# Fitting an antibody Fv to the nucleoside-triphosphatase THEP1

An exposed helix that mixes hydrophobic and charged side chains poses a double problem: a binder must cover the nonpolar surface while supplying partners for the polar groups it takes out of water. The site on nucleoside-triphosphatase THEP1, from Sulfolobaceae, presented such a helix, followed by a polar loop and flanked by strands.

Target sequence: MLEESKNALRVFITGNPGVGKTTILLFLINKLSENNYKVAGFYCPEVRENGRRIGFRIVDITTNEGDWLAKENAPGRVKIGKYTVLEDSAKRITEITLSNINKADVLAIDEIGPMELKIPTIKKLIETILNNQKPLIAVLHRTQKPMGGRIYVITVENRDSIKYEILNYILSSLD

Starting Fv: VH: QITLKESGPTLVKPTQTLTLTCTFSGFSLSTRGVAGSWIRQPPGKALEWLASIKSEEDKNYNPSLKSRLTVTKDTSKNQVVLTMTNMDPVDTATYYCARWYNRAFDYWGQGTLVTVSS VL: DIQMTQSPSSLSTSVGDRVTITCRASQDVYMFLAWYQQKPGKAPKLLIYDADVLYSGVASRFSGSGSGTDFTFTISSLQPEDVATYFCQQNLLMRITFGQGTKLEIK

A model of the two together, with the target as the first chain:
């Protein structure tokens, strides 16, 4: 509805669960680092025990500092399904991420999705990053509306090749 | 030929500061995506990464040792310098410099044994 | 901190045998894993990066596989010159840790 920024690079990666969206994002981050671009942001890896998902971590991309984001059978006020949100841990990591945004060349988020948007400190961080004018690469949950920018849909069939197409687009856009 | 050469003292007393220099030949430290790195190996033990530097604004340190480490780079001399404070006998190790490129350490120096002893 | 645990810690086998060494990460490191060979008194030598990509000039009998937390290094037919210690190394977001090593000997 509102005008999109002409100068803000926006790349969104979407697709079904388990097709490798996080792997592609981390590949892109490593390639940007190889080209001397500084990246700030966060990602939320699953934690599994005996093949069963027991929660999620939140990890700051710049420092690799991480902590629990959501975990089953933990004390706390905010719950999402079977998981309790570890609000103090989430706040600590998001404050690290916020402190690095201004020094970064590129911002990254994994994932803009229903869980993250229900957690107030994470939602605020996502909104801060989305309103920033720096280049952004984000994993977008398949249920979220596109926010403009360039959208890549990851499938099992294209995941090995599409990451190079995405990389070439990003690098050519950054100069 | 790409070569890396560690230089510095081989004997250091406890509490002293260690300074090691790595001199790179056959490529420039200004090469995009390259980091100069330091890794140590105590006798008979695992390798332990210490620090990497791409630029003065892009350094990474082993978190357990960060308070004791400083890494700097002199592009004009094609050198990377490691400083490690408050040396202790447990820091006795072979210290390697290495080139970080393409998500791995692809070239290594021969290493220099640093002994910390009274 | 991401811990890398190798198995076995030592291995003695015969020339021509297939050798398998495993590396387990304490958390998901995706594909960001390398394998190194270190001969006595020498610096490590890169063999494999990105879990399964053979480094230039490395013999084709060496290979790697795996992703996530479980990785395997294989020598398809052991040669006398392969006597060494082998290390895995993860590099997720420039937070580098090494496995403790596997010493390979020939009977």
């Amino acid at each position: 509805m509102l005008e999109e920024s002409k100068n803000a690079l926006r790349v969104f990666i979407t697709g079904n669960p388990g097709v490798g969206k996080t792997t592609i994002l981390l590949f892109l981050i490593n390639k940007l680092s190889e080209n001397n671009y500084k990246v700030a942001g966060f990602y939320c890896p699953e934690v599994r025990e005996n093949g069963r998902r027991i929660g999620f971590r939140i990890v700051d991309i710049t420092t690799n500092e991480g902590d629990w984001l959501a975990k089953e059978n933990a004390p706390g006020r905010v719950k999402i399904g079977k998981y309790t949100v570890l609000e103090d841990s989430a706040k600590r990591i998001t404050e690290i991420t916020l402190s690095n945004i201004n020094k970064a060349d590129v911002l990254a988020i994994d994932e803009i999705g229903p869980m993250e948007l229900k957690i107030p400190t994470i939602k605020k961080l996502i909104e801060t990053i989305l309103n920033n004018q720096k280049p952004l690469i984000a994993v977008l949950h398949r249920t979220q509306k596109p926010m403009g920018g360039r959208i890549y849909v990851i499938t099992v069939e294209n995941r090995d090749s599409i990451k190079y197409e995405i990389l070439n687009y990003i690098l050519s856009s950054l100069d | 030929q790409i070569t890396l050469k560690e230089s510095g003292p081989t004997l250091v007393k406890p509490t002293q500061t260690l300074t090691l220099t790595c001199t790179f030949s056959g490529f420039s430290l200004s090469t995009r995506g390259v980091a100069g790195s330091w890794i140590r190996q105590p006798p008979g033990k695992a390798l332990e990464w210490l620090a990497s530097i791409k630029s003065e604004e892009d350094k990474n340190y082993n978190p357990s040792l960060k308070s004791r480490l400083t890494v700097t780079k002199d592009t004009s001399k094609n050198q990377v310098v490691l400083t490690m404070t408050n040396m202790d006998p447990v820091d006795t190790a072979t210290y390697y410099c290495a080139r970080w490129y393409n998500r791995a350490f692809d070239y290594w120096g021969q290493g220099t044994l640093v002994t910390v002893s009274s | 901190d991401i811990q890398m645990t190798q198995s076995p810690s030592s291995l003695s086998t015969s020339v021509g045998d297939r050798v398998t060494i495993t590396c387990r990460a304490s958390q998901d490191v995706y594909m960001f894993l390398a394998w190194y060979q270190q001969k006595p008194g020498k610096a490590p030598k890169l063999l494999i990066y990105d879990a399964d990509v053979l480094y230039s000039g490395v013999a084709s009998r060496f290979s790697g596989s795996g992703s996530g937390t479980d990785f395997t290094f294989t020598i398809s037919s052991l040669q006398p010159e392969d006597v060494a210690t082998y290390f895995c190394q993860q590099n997720l977001l420039m937070r580098i840790t090494f496995g403790q090593g596997t010493k390979l000997e020939i009977k």

Residues are numbered sequentially along each chain, not by an antibody scheme. All structures and changes in binding were computed predictions, and none was measured in the laboratory. Each step edited the parent sequence, meaning the best design up to that point.

## Step 1. Heavy-chain K54L

Heavy-chain K54, in CDR-H2, formed hydrogen bonds with the backbone and side chain of S33 on the target helix. With leucine there, predicted binding deteriorated versus the parent sequence. The variant had no reliable pose, but a leucine side chain cannot donate hydrogen bonds, which probably accounted for the loss.

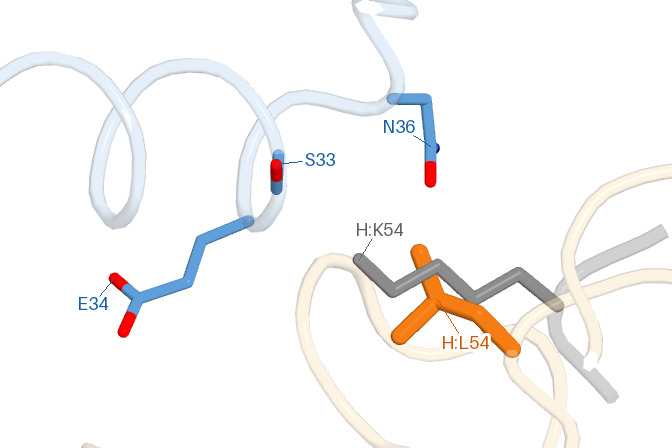
Heavy-chain K54L, with the old side chain in gray, the new one in orange and target S33, E34 and N36 in blue. In every panel, a dashed line is a polar contact in that particular model; only those that persist from model to model count as bonds in the text.

## Step 2. Heavy-chain K54H + light-chain R95Q

Histidine replaced the same lysine, and glutamine replaced light-chain R95 in CDR-L3, which hydrogen-bonded to the backbone of target T63 and N64. Against the parent sequence, modelled binding was weaker. The new contacts could not be assigned. Both edits shortened a long, cationic donor, so either might have fallen short of its partner.

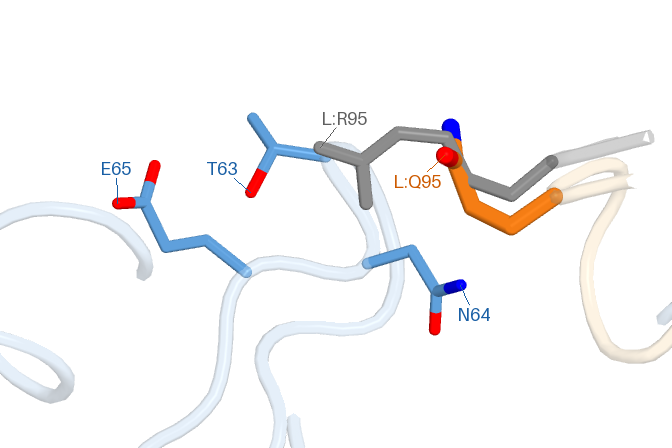
Light-chain R95Q beside target T63, N64 and E65.

## Step 3. Heavy-chain K54I

Isoleucine took the place of heavy-chain K54, the partner of target S33. The prediction was that this edit likely disfavored complex formation. No dependable pose emerged, although the agreement with leucine suggested that a hydrocarbon could not stand in for a polar tip.

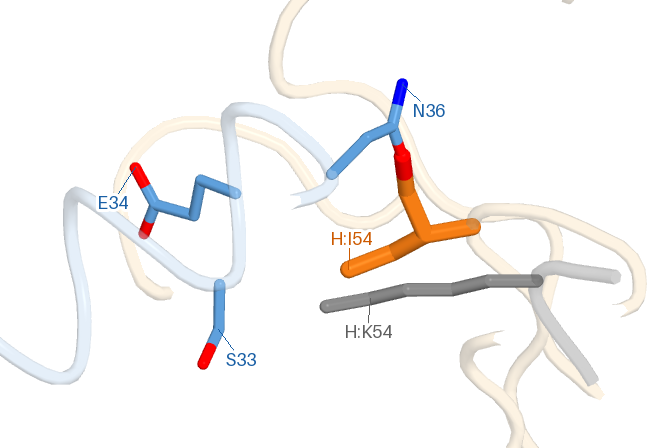
Heavy-chain K54I beside target S33, E34 and N36.

## Step 4. Light-chain F32L

Light-chain F32, in CDR-L1, rested against target L26 and N30. The F32L variant was predicted to bind the target worse than the parent sequence. Its placement was uncertain, but in this background the smaller side chain may have covered too little of the helix.

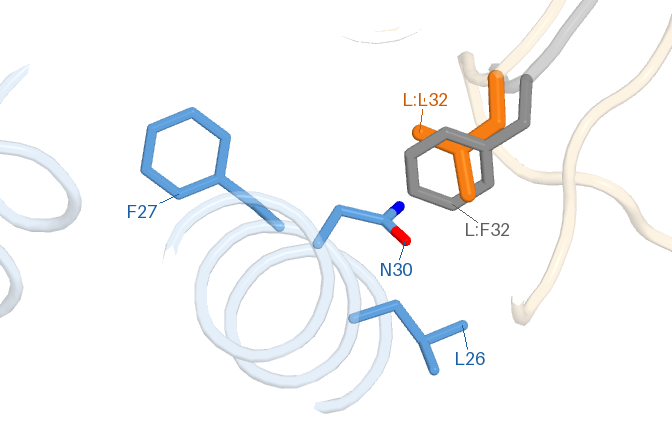
Light-chain F32L beside target L26, F27 and N30.

## Step 5. Heavy-chain G33D + light-chain L93Y

Heavy-chain G33, in CDR-H1, shared a backbone-to-backbone hydrogen bond with target E34, while light-chain L93 nestled among target L26, Y43, I61 and N64. With aspartate and tyrosine in their places, computed binding deteriorated versus the parent sequence. No trustworthy pose was obtained. Repulsion between the aspartate and target E34 was plausible, as was crowding by the tyrosine, and the two could not be separated.

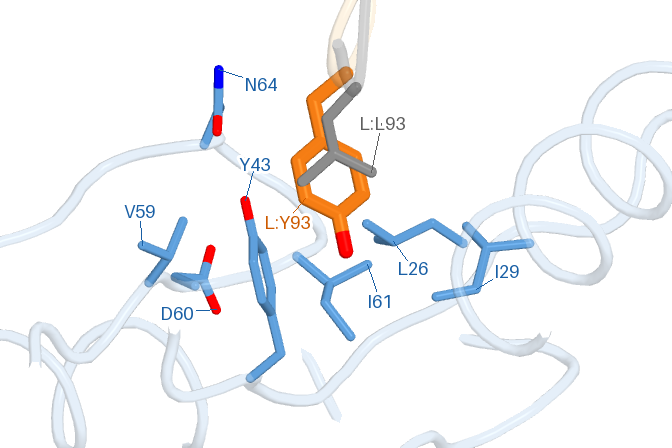
Light-chain L93Y, laid onto the earlier design's pose, among target residues including L26, Y43, I61 and N64.

## Step 6. Heavy-chain G33L + N102S

Leucine replaced the glycine bonded to target E34, and serine replaced heavy-chain N102 in CDR-H3, which only grazed target K31 and E34. Relative to the parent sequence, predicted binding was weaker. The geometry remained unresolved. Any side chain at heavy-chain position 33 might obstruct the close backbone approach, but that position was never edited alone.

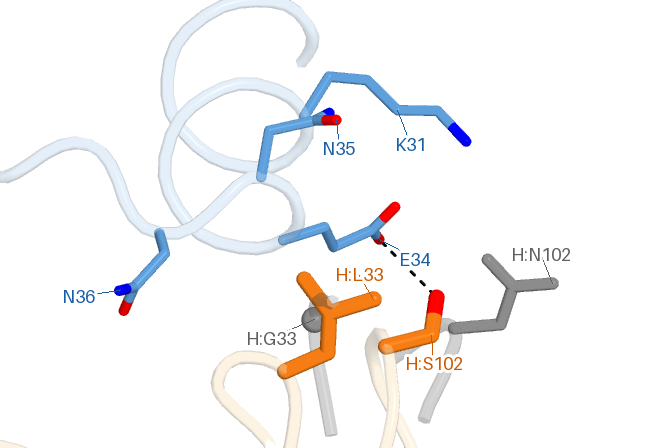
Heavy-chain G33L + N102S beside target K31, E34, N35 and N36.

## Step 7. Heavy-chain E56D

Heavy-chain E56, in CDR-H2, had no persistent contact with the target, and aspartate shortened it by one methylene. The edit was predicted to favor complex formation strongly, and the variant became the parent sequence.

Heavy-chain D56 lay against target N36 and formed a salt bridge with target K38, while heavy-chain S55 gained a hydrogen bond to target N36. Hydrogen bonds from the heavy-chain E57 backbone to target K38, and from light-chain R95 to the target N64 backbone, were lost. The shorter side chain probably let CDR-H2 settle against the target loop.

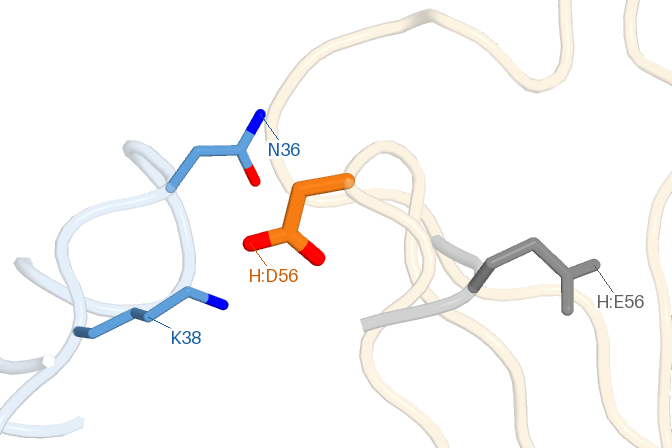
Heavy-chain E56D near target N36 and K38, with the old binder laid onto the new pose.

## Step 8. Light-chain M94L

Light-chain M94, in CDR-L3, made no lasting contact with the target. The M94L variant was expected to bind about as well as the parent sequence, which was retained. The leucine merely brushed target S33, apparently too lightly to matter.

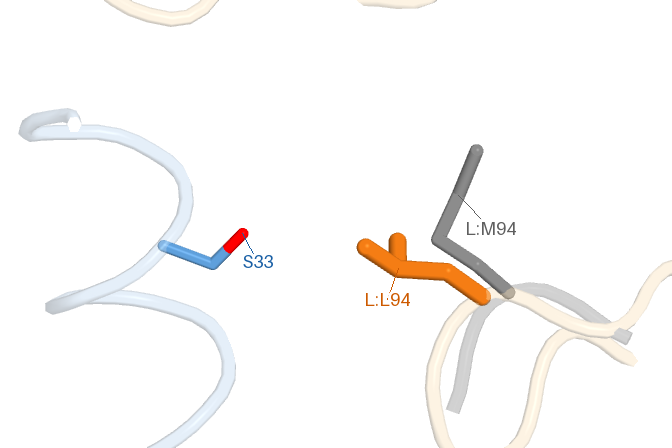
Light-chain M94L beside target S33.

## Step 9. Heavy-chain D56S + R103H

Heavy-chain D56 engaged target N36 and K38. Heavy-chain R103, in CDR-H3, lay against target N30 and formed a salt bridge with target E34, but sat near the like charge of target K31. With serine and histidine substituted, predicted binding deteriorated sharply versus the parent sequence. No reliable pose was available. Removing both salt bridges could have been responsible, as could a poorly fitting histidine ring.

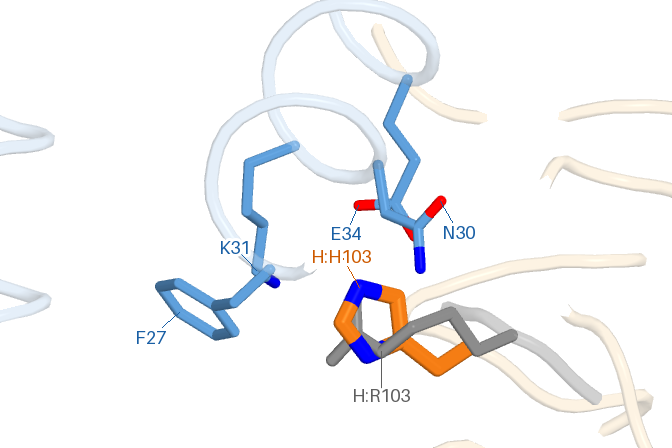
Heavy-chain R103H beside target F27, N30, K31 and E34.

## Step 10. Heavy-chain R103G + light-chain M31I

Glycine replaced the arginine beside target N30, K31 and E34, and isoleucine replaced light-chain M31 in CDR-L1, which touched target F27. Against the parent sequence, modelled binding was far stronger, and both edits were carried forward.

The backbone of heavy-chain G103 now hydrogen-bonded to target E34, as did heavy-chain W100, and heavy-chain N102 bonded to target K31. Light-chain I31 leaned on target T23. Heavy-chain K54 lost its bond to the target S33 side chain, and heavy-chain D56 lost its salt bridge. Removing the arginine plausibly relieved repulsion and let CDR-H3 approach the helix, although neither edit was tested alone.

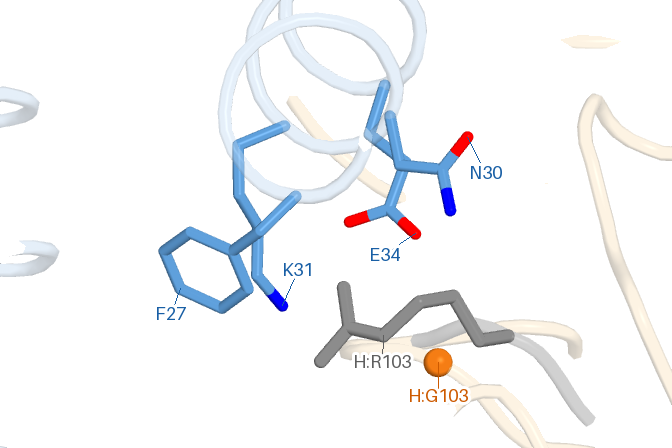
Heavy-chain R103G beside target F27, N30, K31 and E34.

## Step 11. Light-chain F32L

In the new parent sequence, light-chain F32 covered target L26 and F27. This time, by prediction, F32L likely left complex formation unaffected, and it was not kept.

The leucine touched target L26 and N30. Light-chain I31 reached target K163, light-chain D50 formed a salt bridge with target K31, and the light-chain N91 backbone bonded to target N30. These additions may have offset the loss of the ring, whose value seemed to depend on its surroundings.

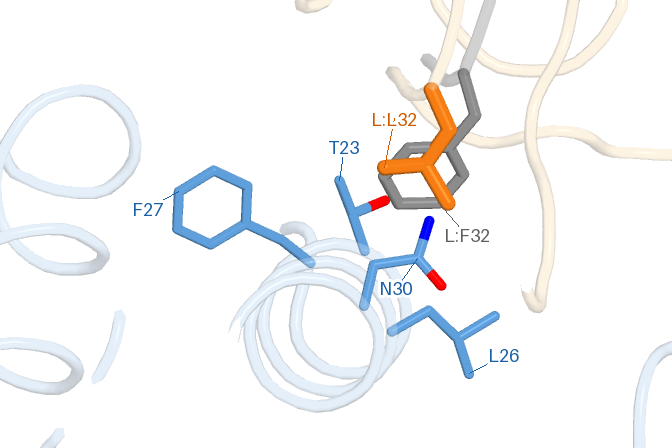
Light-chain F32L beside target T23, L26, F27 and N30.

## Step 12. Heavy-chain K54Q

Heavy-chain K54 still hydrogen-bonded to the backbone of target S33. The K54Q variant was computed to bind about as well as the parent sequence, so lysine stayed. Glutamine preserved that bond and added one to target N36. In this background at least, a flexible donor seemed to matter more than a positive charge.

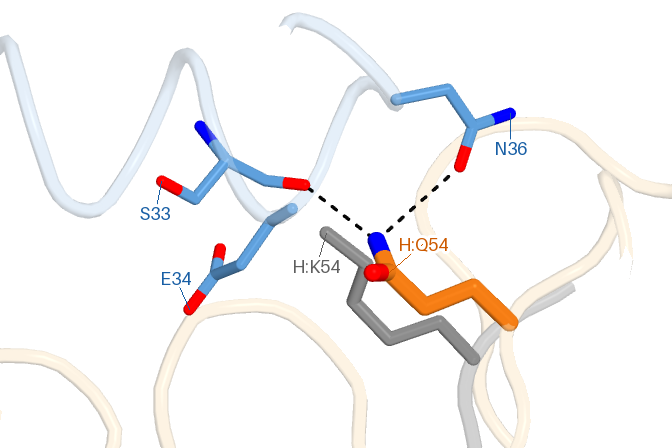
Heavy-chain K54Q beside target S33, E34 and N36.

## Step 13. Heavy-chain D56S

Heavy-chain D56 now simply rested on target N36. With serine there, predicted binding held steady versus the parent sequence, and the edit was set aside. Serine kept the contact and hydrogen-bonded to target N36, while heavy-chain D58 formed a salt bridge with target K38. A short polar residue apparently sufficed. This hinted that heavy-chain R103H had caused the loss in step 9, although the parent sequences differed.

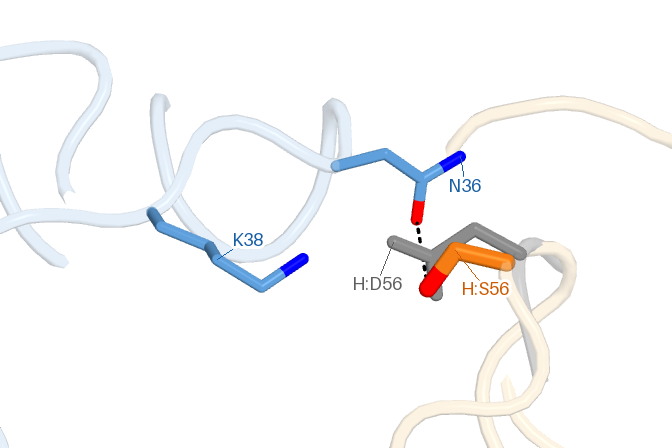
Heavy-chain D56S beside target N36 and K38.

## Step 14. Light-chain L92N

Asparagine replaced light-chain L92 in CDR-L3, which only skimmed target L26, Y43 and N64. Compared with the parent sequence, expected binding was weaker. The new residue's backbone bonded to target N64 and heavy-chain K54 regained the target S33 side chain, but heavy-chain W100 lost its hydrogen bond to target E34. The Fv may have shifted, giving up a more valuable bond than those it gained.

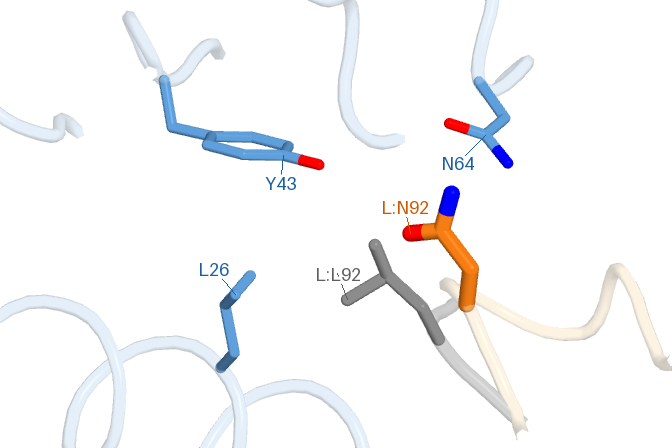
Light-chain L92N beside target L26, Y43 and N64.

## Step 15. Light-chain M94L

Light-chain M94, still without a stable target contact, was again changed to leucine. The edit was predicted to favor complex formation and entered the parent sequence.

Leucine now sat against target S33, heavy-chain R32 gained contact with target Y37, and the light-chain N91 backbone bonded to target N30. The edits of step 10 had presumably repositioned the Fv so that a branched side chain could make useful contact here.

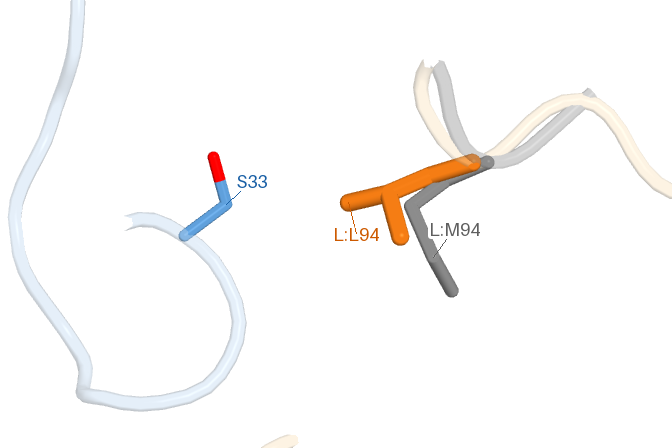
Light-chain M94L next to target S33.

## Step 16. Light-chain Y30L

Light-chain Y30, in CDR-L1, lay across target T22, T23 and L26. The Y30L variant was predicted to bind the target far worse than the parent sequence.

Leucine contacted target T23, L26 and F27 instead. Light-chain F32 picked up target N30 and K31, and heavy-chain K54 replaced heavy-chain D56 against target N36. Heavy-chain R32 lost its hydrogen bond to target Y37 and its salt bridge with target D175. Such distant changes suggested that the tyrosine helped orient the whole Fv.

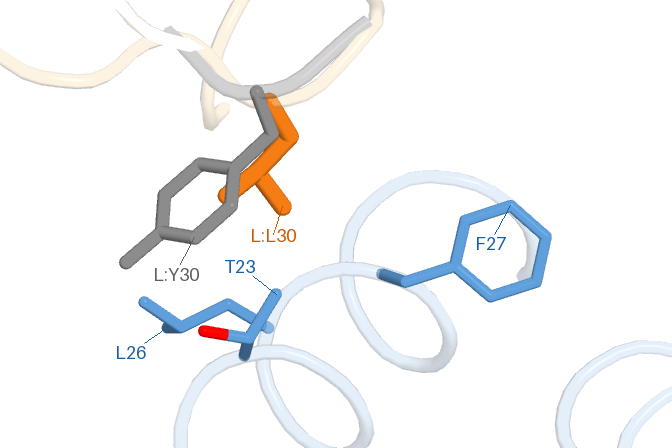
Light-chain Y30L near target T23, L26 and F27, with the old binder laid onto the new pose.

## What the target asks of a binder

The best design was that of step 15, carrying heavy-chain E56D + R103G and light-chain M31I + M94L. Its predicted binding ranked far above that of the start, and its interface was modelled with confidence.

Final Fv: VH: QITLKESGPTLVKPTQTLTLTCTFSGFSLSTRGVAGSWIRQPPGKALEWLASIKSDEDKNYNPSLKSRLTVTKDTSKNQVVLTMTNMDPVDTATYYCARWYNGAFDYWGQGTLVTVSS VL: DIQMTQSPSSLSTSVGDRVTITCRASQDVYIFLAWYQQKPGKAPKLLIYDADVLYSGVASRFSGSGSGTDFTFTISSLQPEDVATYFCQQNLLLRITFGQGTKLEIK

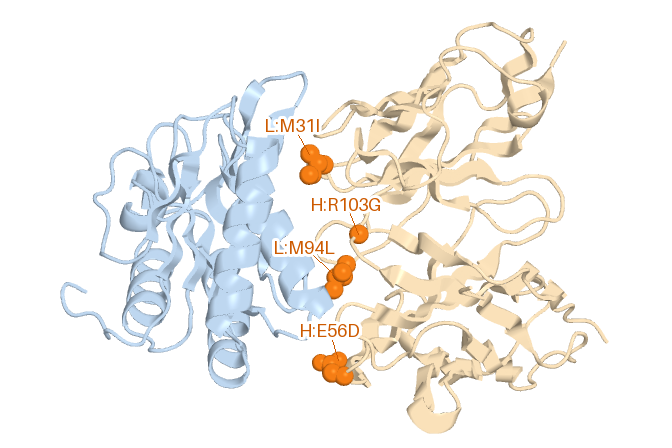
The whole final complex, with the target in pale blue, the binder in pale orange and side chains that differ from the start as orange spheres.

On the light chain, the predictions favored nonpolar cover for the target helix: an aromatic ring at Y30, phenylalanine as the safer choice at 32, and leucines at 92 to 94, with I31 alongside. On the heavy chain, they favored close hydrogen bonding. There G33, W100 and G103 surrounded target E34, N102 met target K31, and R32 reached target N35, Y37 and D175. Heavy-chain position 54 suited a flexible donor, and position 56 a short polar residue.

The predictions argued against aliphatic residues at heavy-chain 54, leucine at light-chain 30 and asparagine at light-chain 92. Less certainly, because those edits came in pairs, they disfavored bulk at heavy-chain 33 and 103 and at light-chain 93.